# Side-chain swaps in a minibinder against an FCP1 homology domain

The target is an FCP1 homology domain-containing protein from Candidatus Campbellbacteria.

Target sequence: MNTKLLLSIREQIEKSKVKRNKYVIAFDLDETLWDFVPMDSDEEPKPIWDNIAVVNELFKDDSLAIVLYTSRRVEDFFETTSLLEKYGVKYHSLQFGKMKFDVLVDDKSVNPTA

Starting binder sequence: SAEKFMRGHAKRSKDPRARRLYDEFLALKKRLPEGDPEFQRQQEEIFVKGVEVKEDDQLRKIYGLPPNQ

Computed backbone of the complex, before any changes:
């Protein structure tokens, strides 16, 4: 398990200026839960088990909602959900249409790289 | 499959768009054979709208909002 990632997420929740009964945690897919592979490739993305374990650990917490937020297109829904099912990723919502960017500057971001 | 996804969502959702999209899909199946390229094109369009409605349903549930009317 990527324990550094897990602790970073829990710290961010503790620092939240708004106290709520439910906190929403958004995870990316490509380069976060599995390696990036172009959609036209025959290769299956390799899972990043240490990060998937973090998602599944957080999913056990009823005060948290796990949202998977991806720049993949809706047309790739079955391919994406098949990978999530195959790798046993537990989540509450899968949201498409994340904007593609080169760099994100944001006060709520956490780096998933070990 | 697309049909299983749309049927399941229409059964559980209180958003009337979920049922309308499933009915639209069933009507498509009566008009065109599944091997027809036009069937495939129209099925994808209906399916994409269905996923968007499902996304809205899920977010409303997460944030404790009423179903879309």
């Amino acid at each position: 398990m990527n324990t550094k990632l897990l602790l970073s997420i829990r710290e961010q929740i503790e620092k939240s200026k708004v106290k709520r009964n439910k906190y929403v945690i958004a995870f990316d897919l490509d380069e976060t839960l599995w390696d990036f592979v172009p959609m036209d490739s025959d290769e299956e993305p390799k899972p990043i088990w240490d990060n998937i374990a973090v998602v599944n650990e957080l999913f056990k917490d009823d005060s948290l909602a796990i949202v998977l937020y991806t720049s993949r297109r809706v047309e790739d829904f079955f391919e994406t959900t098949s990978l999530l099912e195959k790798y046993g990723v537990k989540y509450h919502s899968l949201q498409f249409g994340k904007m593609k960017f080169d760099v994100l500057v944001d006060d709520k971001s956490v780096n998933p790289t070990a | 499959s697309a049909e299983k996804f749309m049927r399941g969502h229409a059964k559980r959702s209180k958003d009337p768009r979920a049922r309308r999209l499933y009915d639209e899909f069933l009507a498509l199946k009566k008009r065109l054979p599944e091997g027809d390229p036009e069937f495939q094109r129209q099925q994808e369009e209906i399916f994409v709208k269905g996923v968007e409605v499902k996304e809205d349903d899920q977010l409303r549930k997460i944030y404790g909002l009423p179903p879309n009317q």

All structures and binding changes described here are computed predictions, unconfirmed by measurement.

## Binder helices 1 and 2

Where does the K29R variant stand in predicted binding relative to the template, meaning the best design so far and initially the starting binder?

Result: Level with the template. Position 29 lies in binder helix 2, where neither lysine nor arginine makes lasting contact with the target. The swap also preserves the positive charge, so little changes chemically. K29 stays.

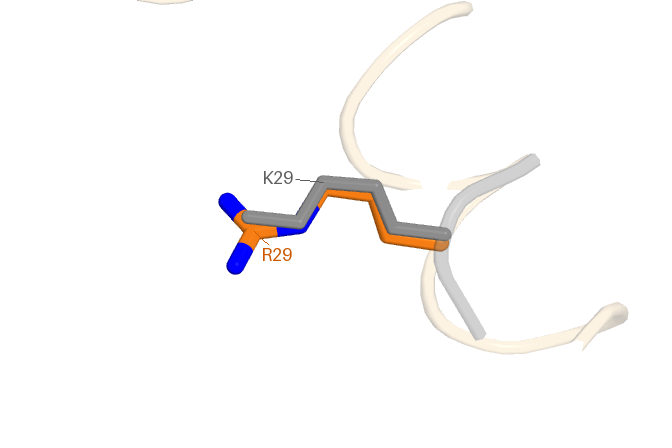
K29R, with no target residue near enough to draw; close-ups show the old side chain in gray, the new one in orange and any target residues in blue. Throughout, dashed lines are the polar contacts of just the one model drawn; the description keeps to bonds found in a majority of the models.

Should the K11A variant be considered a predicted downgrade from the template?

Result: No, essentially a lateral move. Alanine removes a long, charged side chain from binder helix 1, but neither residue engages the target steadily, so there appears to be little to lose. The template keeps K11.

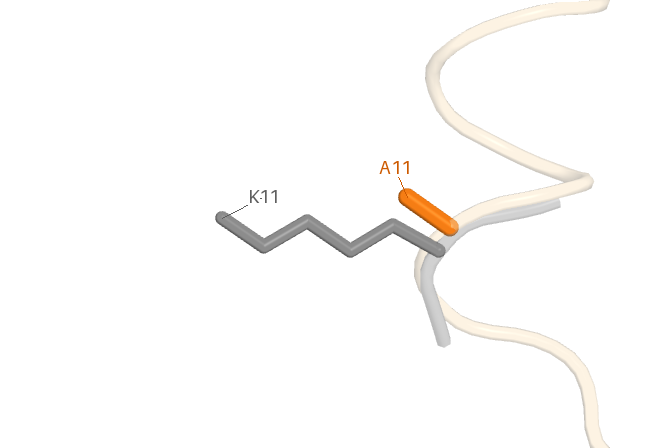
K11A, with no target residue close enough to appear.

What is the expected binding consequence of the F5L variant?

Result: Greatly reduced binding is predicted. In the template, F5 of binder helix 1 rests against target F77; with leucine, the binder cannot be placed reliably on the target. Leucine is still hydrophobic, which suggests that the size or flat face of the ring matters. F5 is retained.

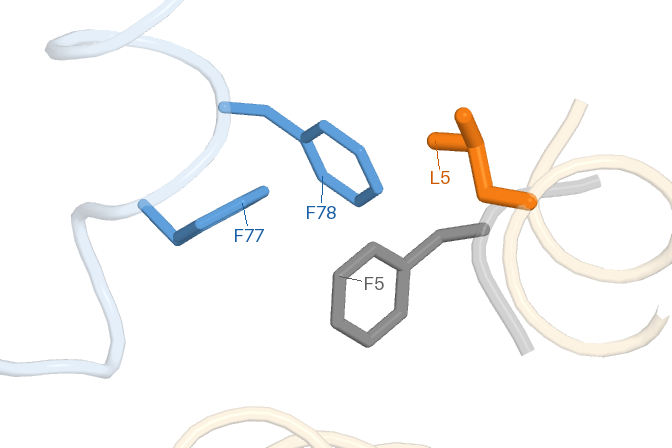
F5L laid onto the template's pose, beside target F77 and F78.

## Around target V74, E75, F77 and F96

Where does the E52K variant stand relative to the template in modelled binding?

Result: Far ahead. E52, in binder helix 3, has no persistent target contact, whereas lysine grazes target V74 and F96. Farther along the helix, binder Y63 gains packing against target R20. Reversing the charge may suit a surface that includes the acidic target E75, but no salt bridge appears, and the light new contacts hardly explain so large a gain. E52K enters the template.

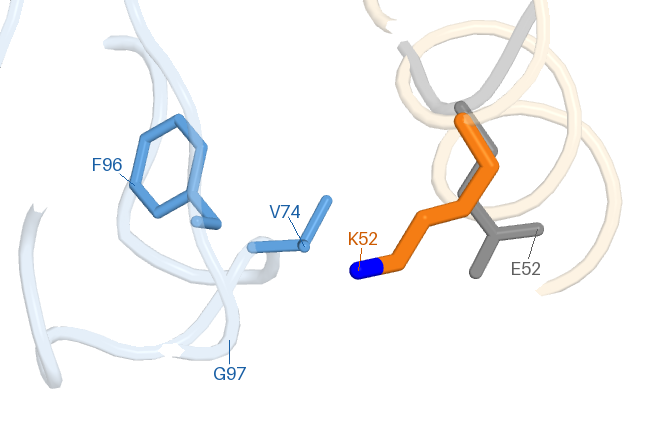
E52K with target V74, F96 and G97.

Is the H9Q variant predicted to be a downgrade from this template?

Result: No, an upgrade. Neither histidine nor glutamine at this helix 1 position holds a contact with the target, although binder K54 now leans on target F77. The swap may adjust how the binder's helices sit together, but the contacts offer no direct explanation. H9Q is carried forward.

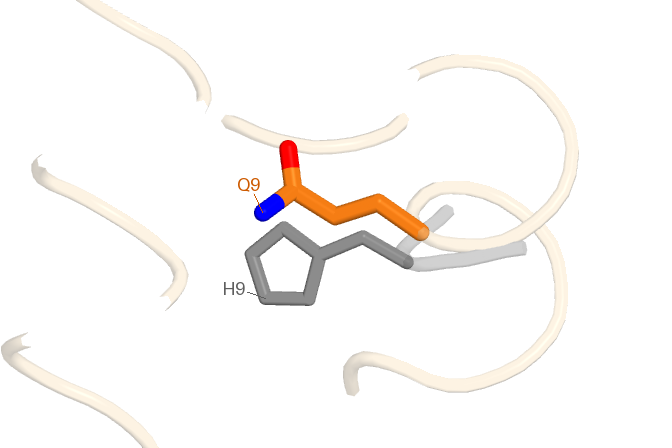
H9Q, with no target residue within drawing range.

How would you summarise the predicted effect of the E55K variant on binding?

Result: Sharply reduced binding is expected. E55, in binder helix 3, lies against target Q95 and F96. Its backbone hydrogen-bonds to Q95, and its side chain to the backbone of F96. The lysine variant has no dependable binding pose. A carboxylate can accept a hydrogen bond from a backbone NH and lysine's amino group cannot, a likely reason for the loss. E55 stays.

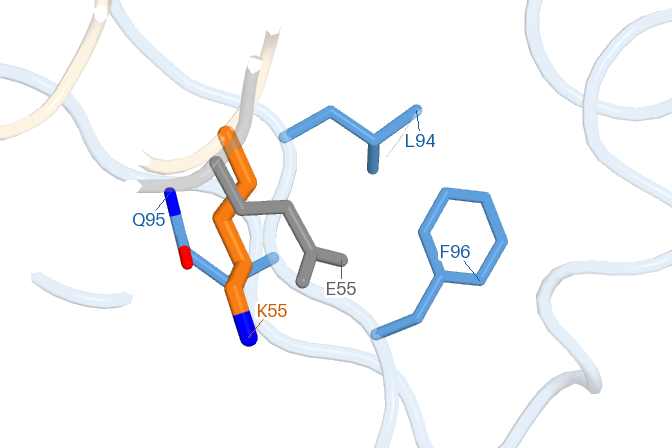
E55K with target L94, Q95 and F96.

Where do the predictions place the K54L+E55F variant relative to the template?

Result: Far behind. Binder L54 rests on target F77 much as lysine does. Binder F55 lies against target L94, Q95 and F96, but both hydrogen bonds of E55 disappear, and binder V51 loses its packing on target F96. Hydrophobic contact seems a poor substitute for those bonds, although the two swaps are not tested separately. Neither is kept.

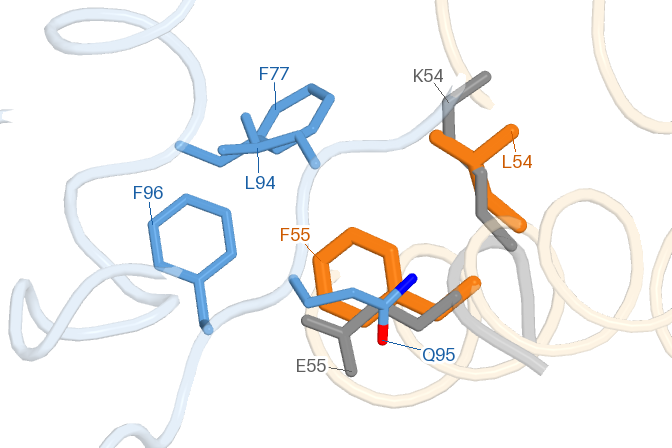
K54L+E55F with target F77, L94, Q95 and F96.

Should the E44M+K52H variant count as a downgrade in computed binding?

Result: No, an upgrade. In helix 3, binder E44 presses against target E75, bringing two negative charges together. Methionine keeps the packing and plausibly relieves the repulsion. Binder K52 has no steady contact in this template, while H52 brushes target V74. Binder Q58 also gains a hydrogen bond to the backbone of target L94. The credit cannot be divided between the swaps, and both join the template.

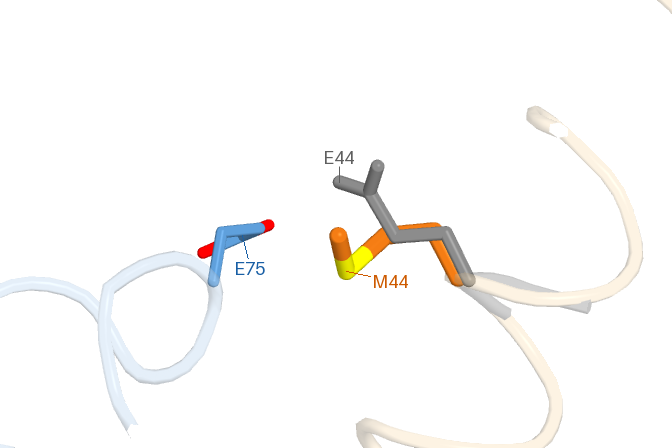
The E44M swap beside target E75.

## The end of helix 3 and the target's strands

What binding consequence is predicted for the I62Y variant?

Result: Much weaker predicted binding. Binder I62 sits against target A65 and H92 in the current template, and with tyrosine no convincing complex emerges. A long, rigid ring with a polar tip may be too much for a space that suits a compact aliphatic side chain. The swap is dropped.

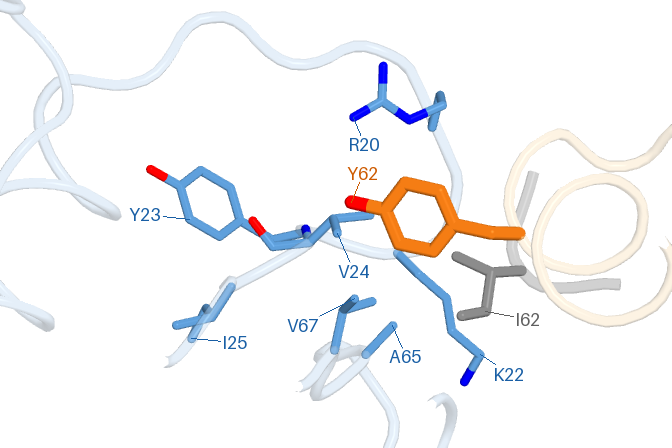
I62Y overlaid on the template's pose, with target residues including R20, K22, V24, A65 and V67.

How does the I62T variant compare with the template in expected binding?

Result: Far behind. In place of isoleucine's packing on target A65 and H92, there is no reliable bound arrangement. Threonine branches at the same carbon as isoleucine, but it is smaller and carries a hydroxyl. Branching alone therefore seems insufficient without enough nonpolar surface. I62 stays.

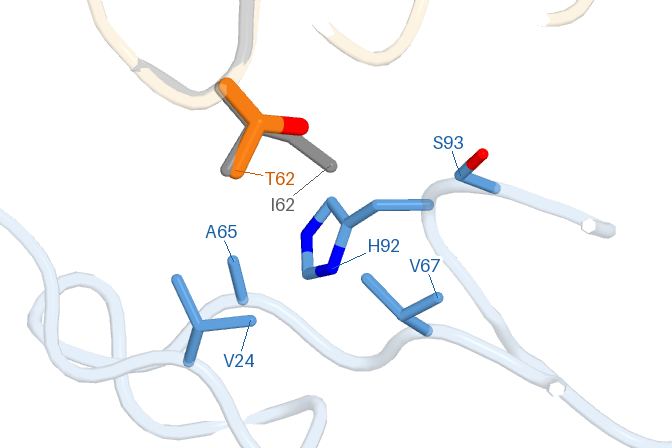
I62T laid onto the template's pose, with target V24, A65, V67, H92 and S93.

Is the I62L variant a predicted downgrade from the template?

Result: Yes, a downgrade, though milder than with tyrosine or threonine. Leucine only skims target A65, V67, H92 and S93, where isoleucine nestles against A65 and H92. Two other template contacts vanish: binder F5 against target F78, and the hydrogen bond from binder Q58 to the backbone of target L94. Because the two side chains are isomers, shape is the likely difference. Isoleucine is retained.

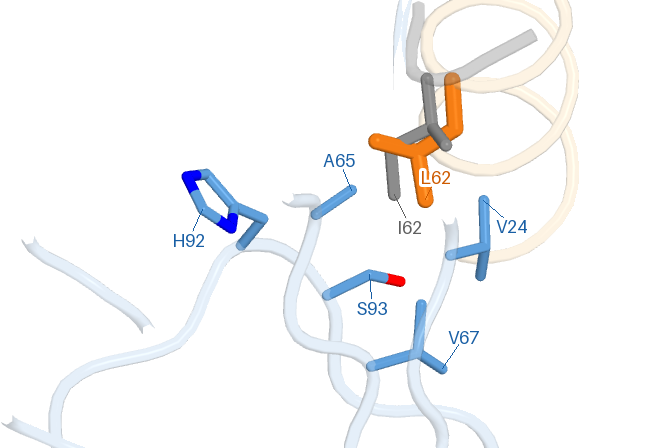
I62L among target V24, A65, V67, H92 and S93.

What does the E55H+Q58M variant do to modelled binding?

Result: Modelled binding falls steeply. In the template, binder E55 hydrogen-bonds with target Q95 and F96, and binder Q58 with target S93 and L94. The variant's position on the target is uncertain. Methionine lacks glutamine's amide and histidine differs from glutamate in shape and charge, so this row of bonds probably suffers, though either swap could be responsible. Both are discarded.

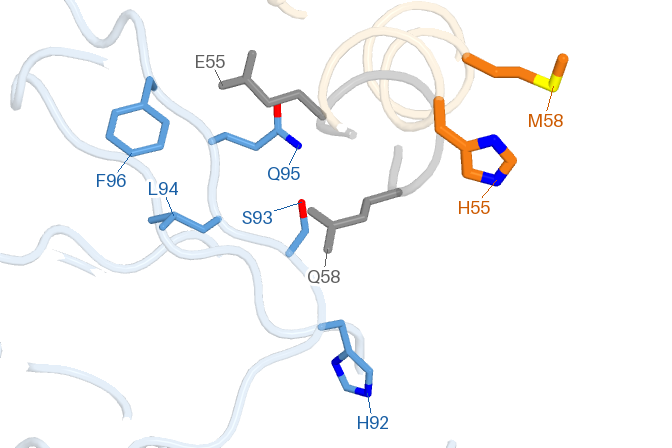
E55H+Q58M superimposed on the template's pose, along target H92, S93, L94, Q95 and F96.

Where does the L59H+Y63R variant stand against the template in predicted binding?

Result: Far behind. Binder L59 normally rests on target Q95, and binder Y63 on target R20 and V24, but the variant yields no trustworthy pose. Histidine makes position 59 more polar, and arginine would put a positive charge near target R20. Either change might disrupt this end of the interface. The template is unchanged.

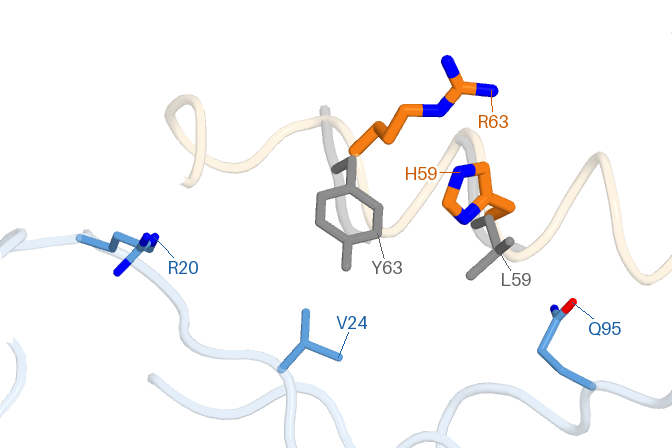
L59H+Y63R with target R20, V24 and Q95.

Do the predictions make the E55Y+I62F variant a downgrade?

Result: Yes, a large one. Aromatic rings replace both binder E55, which hydrogen-bonds to target Q95 and F96, and binder I62, which meets target A65 and H92. No well-defined complex results. This agrees with the earlier losses at both positions, without showing how much each swap costs. Neither is adopted.

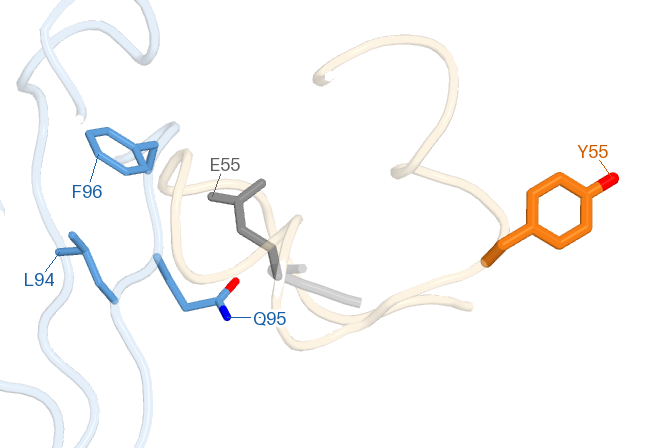
The E55Y swap laid onto the template's pose, with target L94, Q95 and F96.

## Across the binder's three helices

What is the expected effect of the A2R+Q58E variant on binding?

Result: Enhanced binding is predicted. In helix 1, binder A2 only just reaches target F78 in this template, whereas the longer arginine lies against the ring. In helix 3, binder E58 preserves glutamine's packing and hydrogen bond with target S93 but loses the bond to the backbone of target L94. Binder F5 also gives up its contact with target F78. Arginine's packing may outweigh these losses, but neither swap is isolated. Both pass into the template.

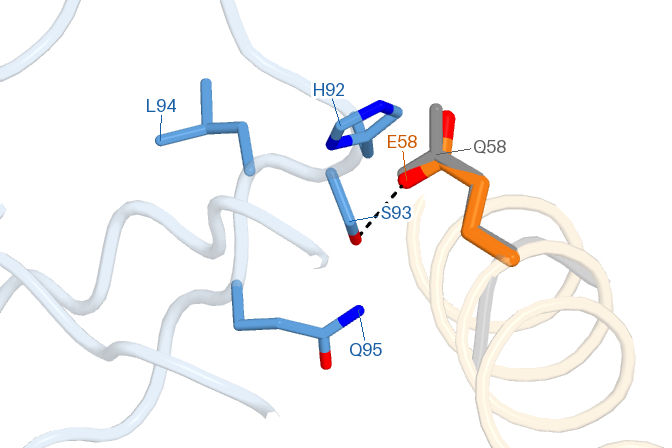
The Q58E swap with target H92, S93, L94 and Q95.

Where does the R2F+M44A variant stand relative to this template in computed binding?

Result: Behind it. Binder F2 makes only glancing contact with target F78, where arginine packs, and binder A44 no longer reaches target E75 as methionine does. Binder F5 regains target F78, apparently without making up the difference. Thinner packing at either swapped position could explain the decline, so R2 and M44 stay.

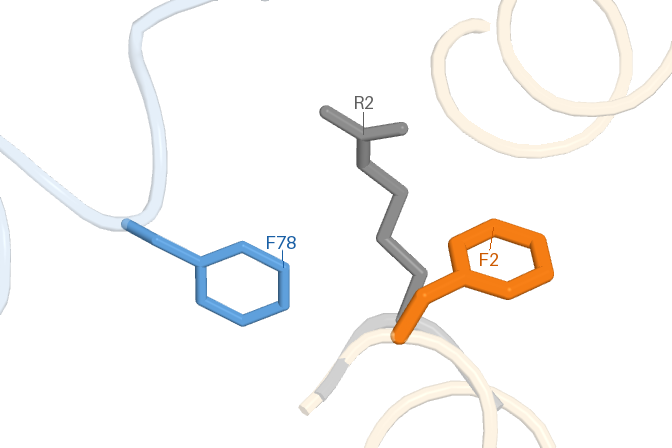
The R2F swap beside target F78.

Should the R19Q variant be regarded as a predicted downgrade?

Result: No, essentially a lateral move. The swap removes a positive charge from binder helix 2, at a position where neither arginine nor glutamine has a steady partner on the target. The template keeps R19.

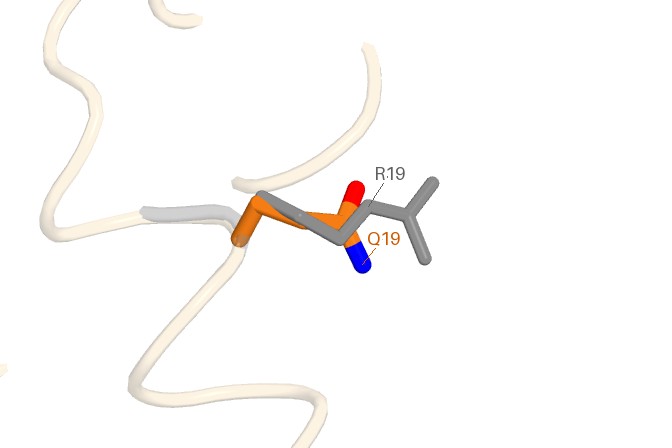
R19Q, with no target residue near enough to be shown.

How would you summarise the predicted binding consequence of the K54Y+Y63L variant?

Result: Greatly reduced binding is expected. Binder K54 lies against target F77, but tyrosine there makes no lasting contact. Binder L63 keeps the contact with target R20 and loses the one with V24. Elsewhere, binder L59 comes away from target Q95, while binder F5 gains target F78. Lost packing along helix 3 is a plausible cause, with each swap's share unknown. Neither is kept.

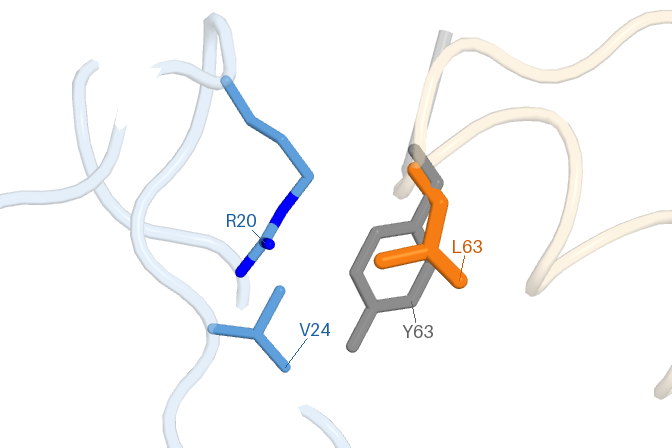
The Y63L swap with target R20 and V24.

## The whole interface

The best design carries A2R+H9Q+E44M+E52H+Q58E, with position 52 reaching histidine by way of lysine. It is predicted to bind far better than the starting binder, and its interface is modelled with confidence.

Final binder sequence: SREKFMRGQAKRSKDPRARRLYDEFLALKKRLPEGDPEFQRQQMEIFVKGVHVKEDDELRKIYGLPPNQ

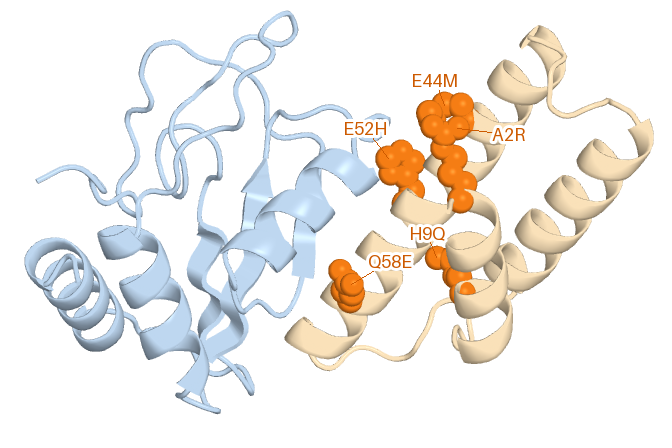
The final complex, with the target in pale blue, the binder in pale orange and the side chains that differ from the start as orange spheres.

The predictions favor a binder that covers the hydrophobic patch of target V74, F77, F78 and F96. Binder F47, V48 and V51 supply nonpolar packing there, although none is varied, and position 5 strongly prefers phenylalanine to leucine. Long charged side chains can also lie on the target's rings, as binder R2 does on F78 and K54 on F77. Beside target E75, a long neutral residue at binder position 44 appears suitable. The evidence for positions 2, 44 and 54 comes only from paired swaps. Lysine or histidine is favored over glutamate at binder position 52, and glutamine over histidine at 9, for reasons the contacts leave unclear.

Along target S93 to F96, the predictions favor hydrogen-bonding side chains: glutamate at binder position 55, and glutamate or glutamine at 58. Beyond them, they favor isoleucine at 62 against target A65 and, on paired evidence, keeping L59 and Y63. The changes to avoid are replacing E55 with a basic or aromatic residue, altering the size or branching of I62, and shrinking F5. The swaps tried at binder positions 11, 19 and 29, which lack steady target contact, leave predicted binding about the same.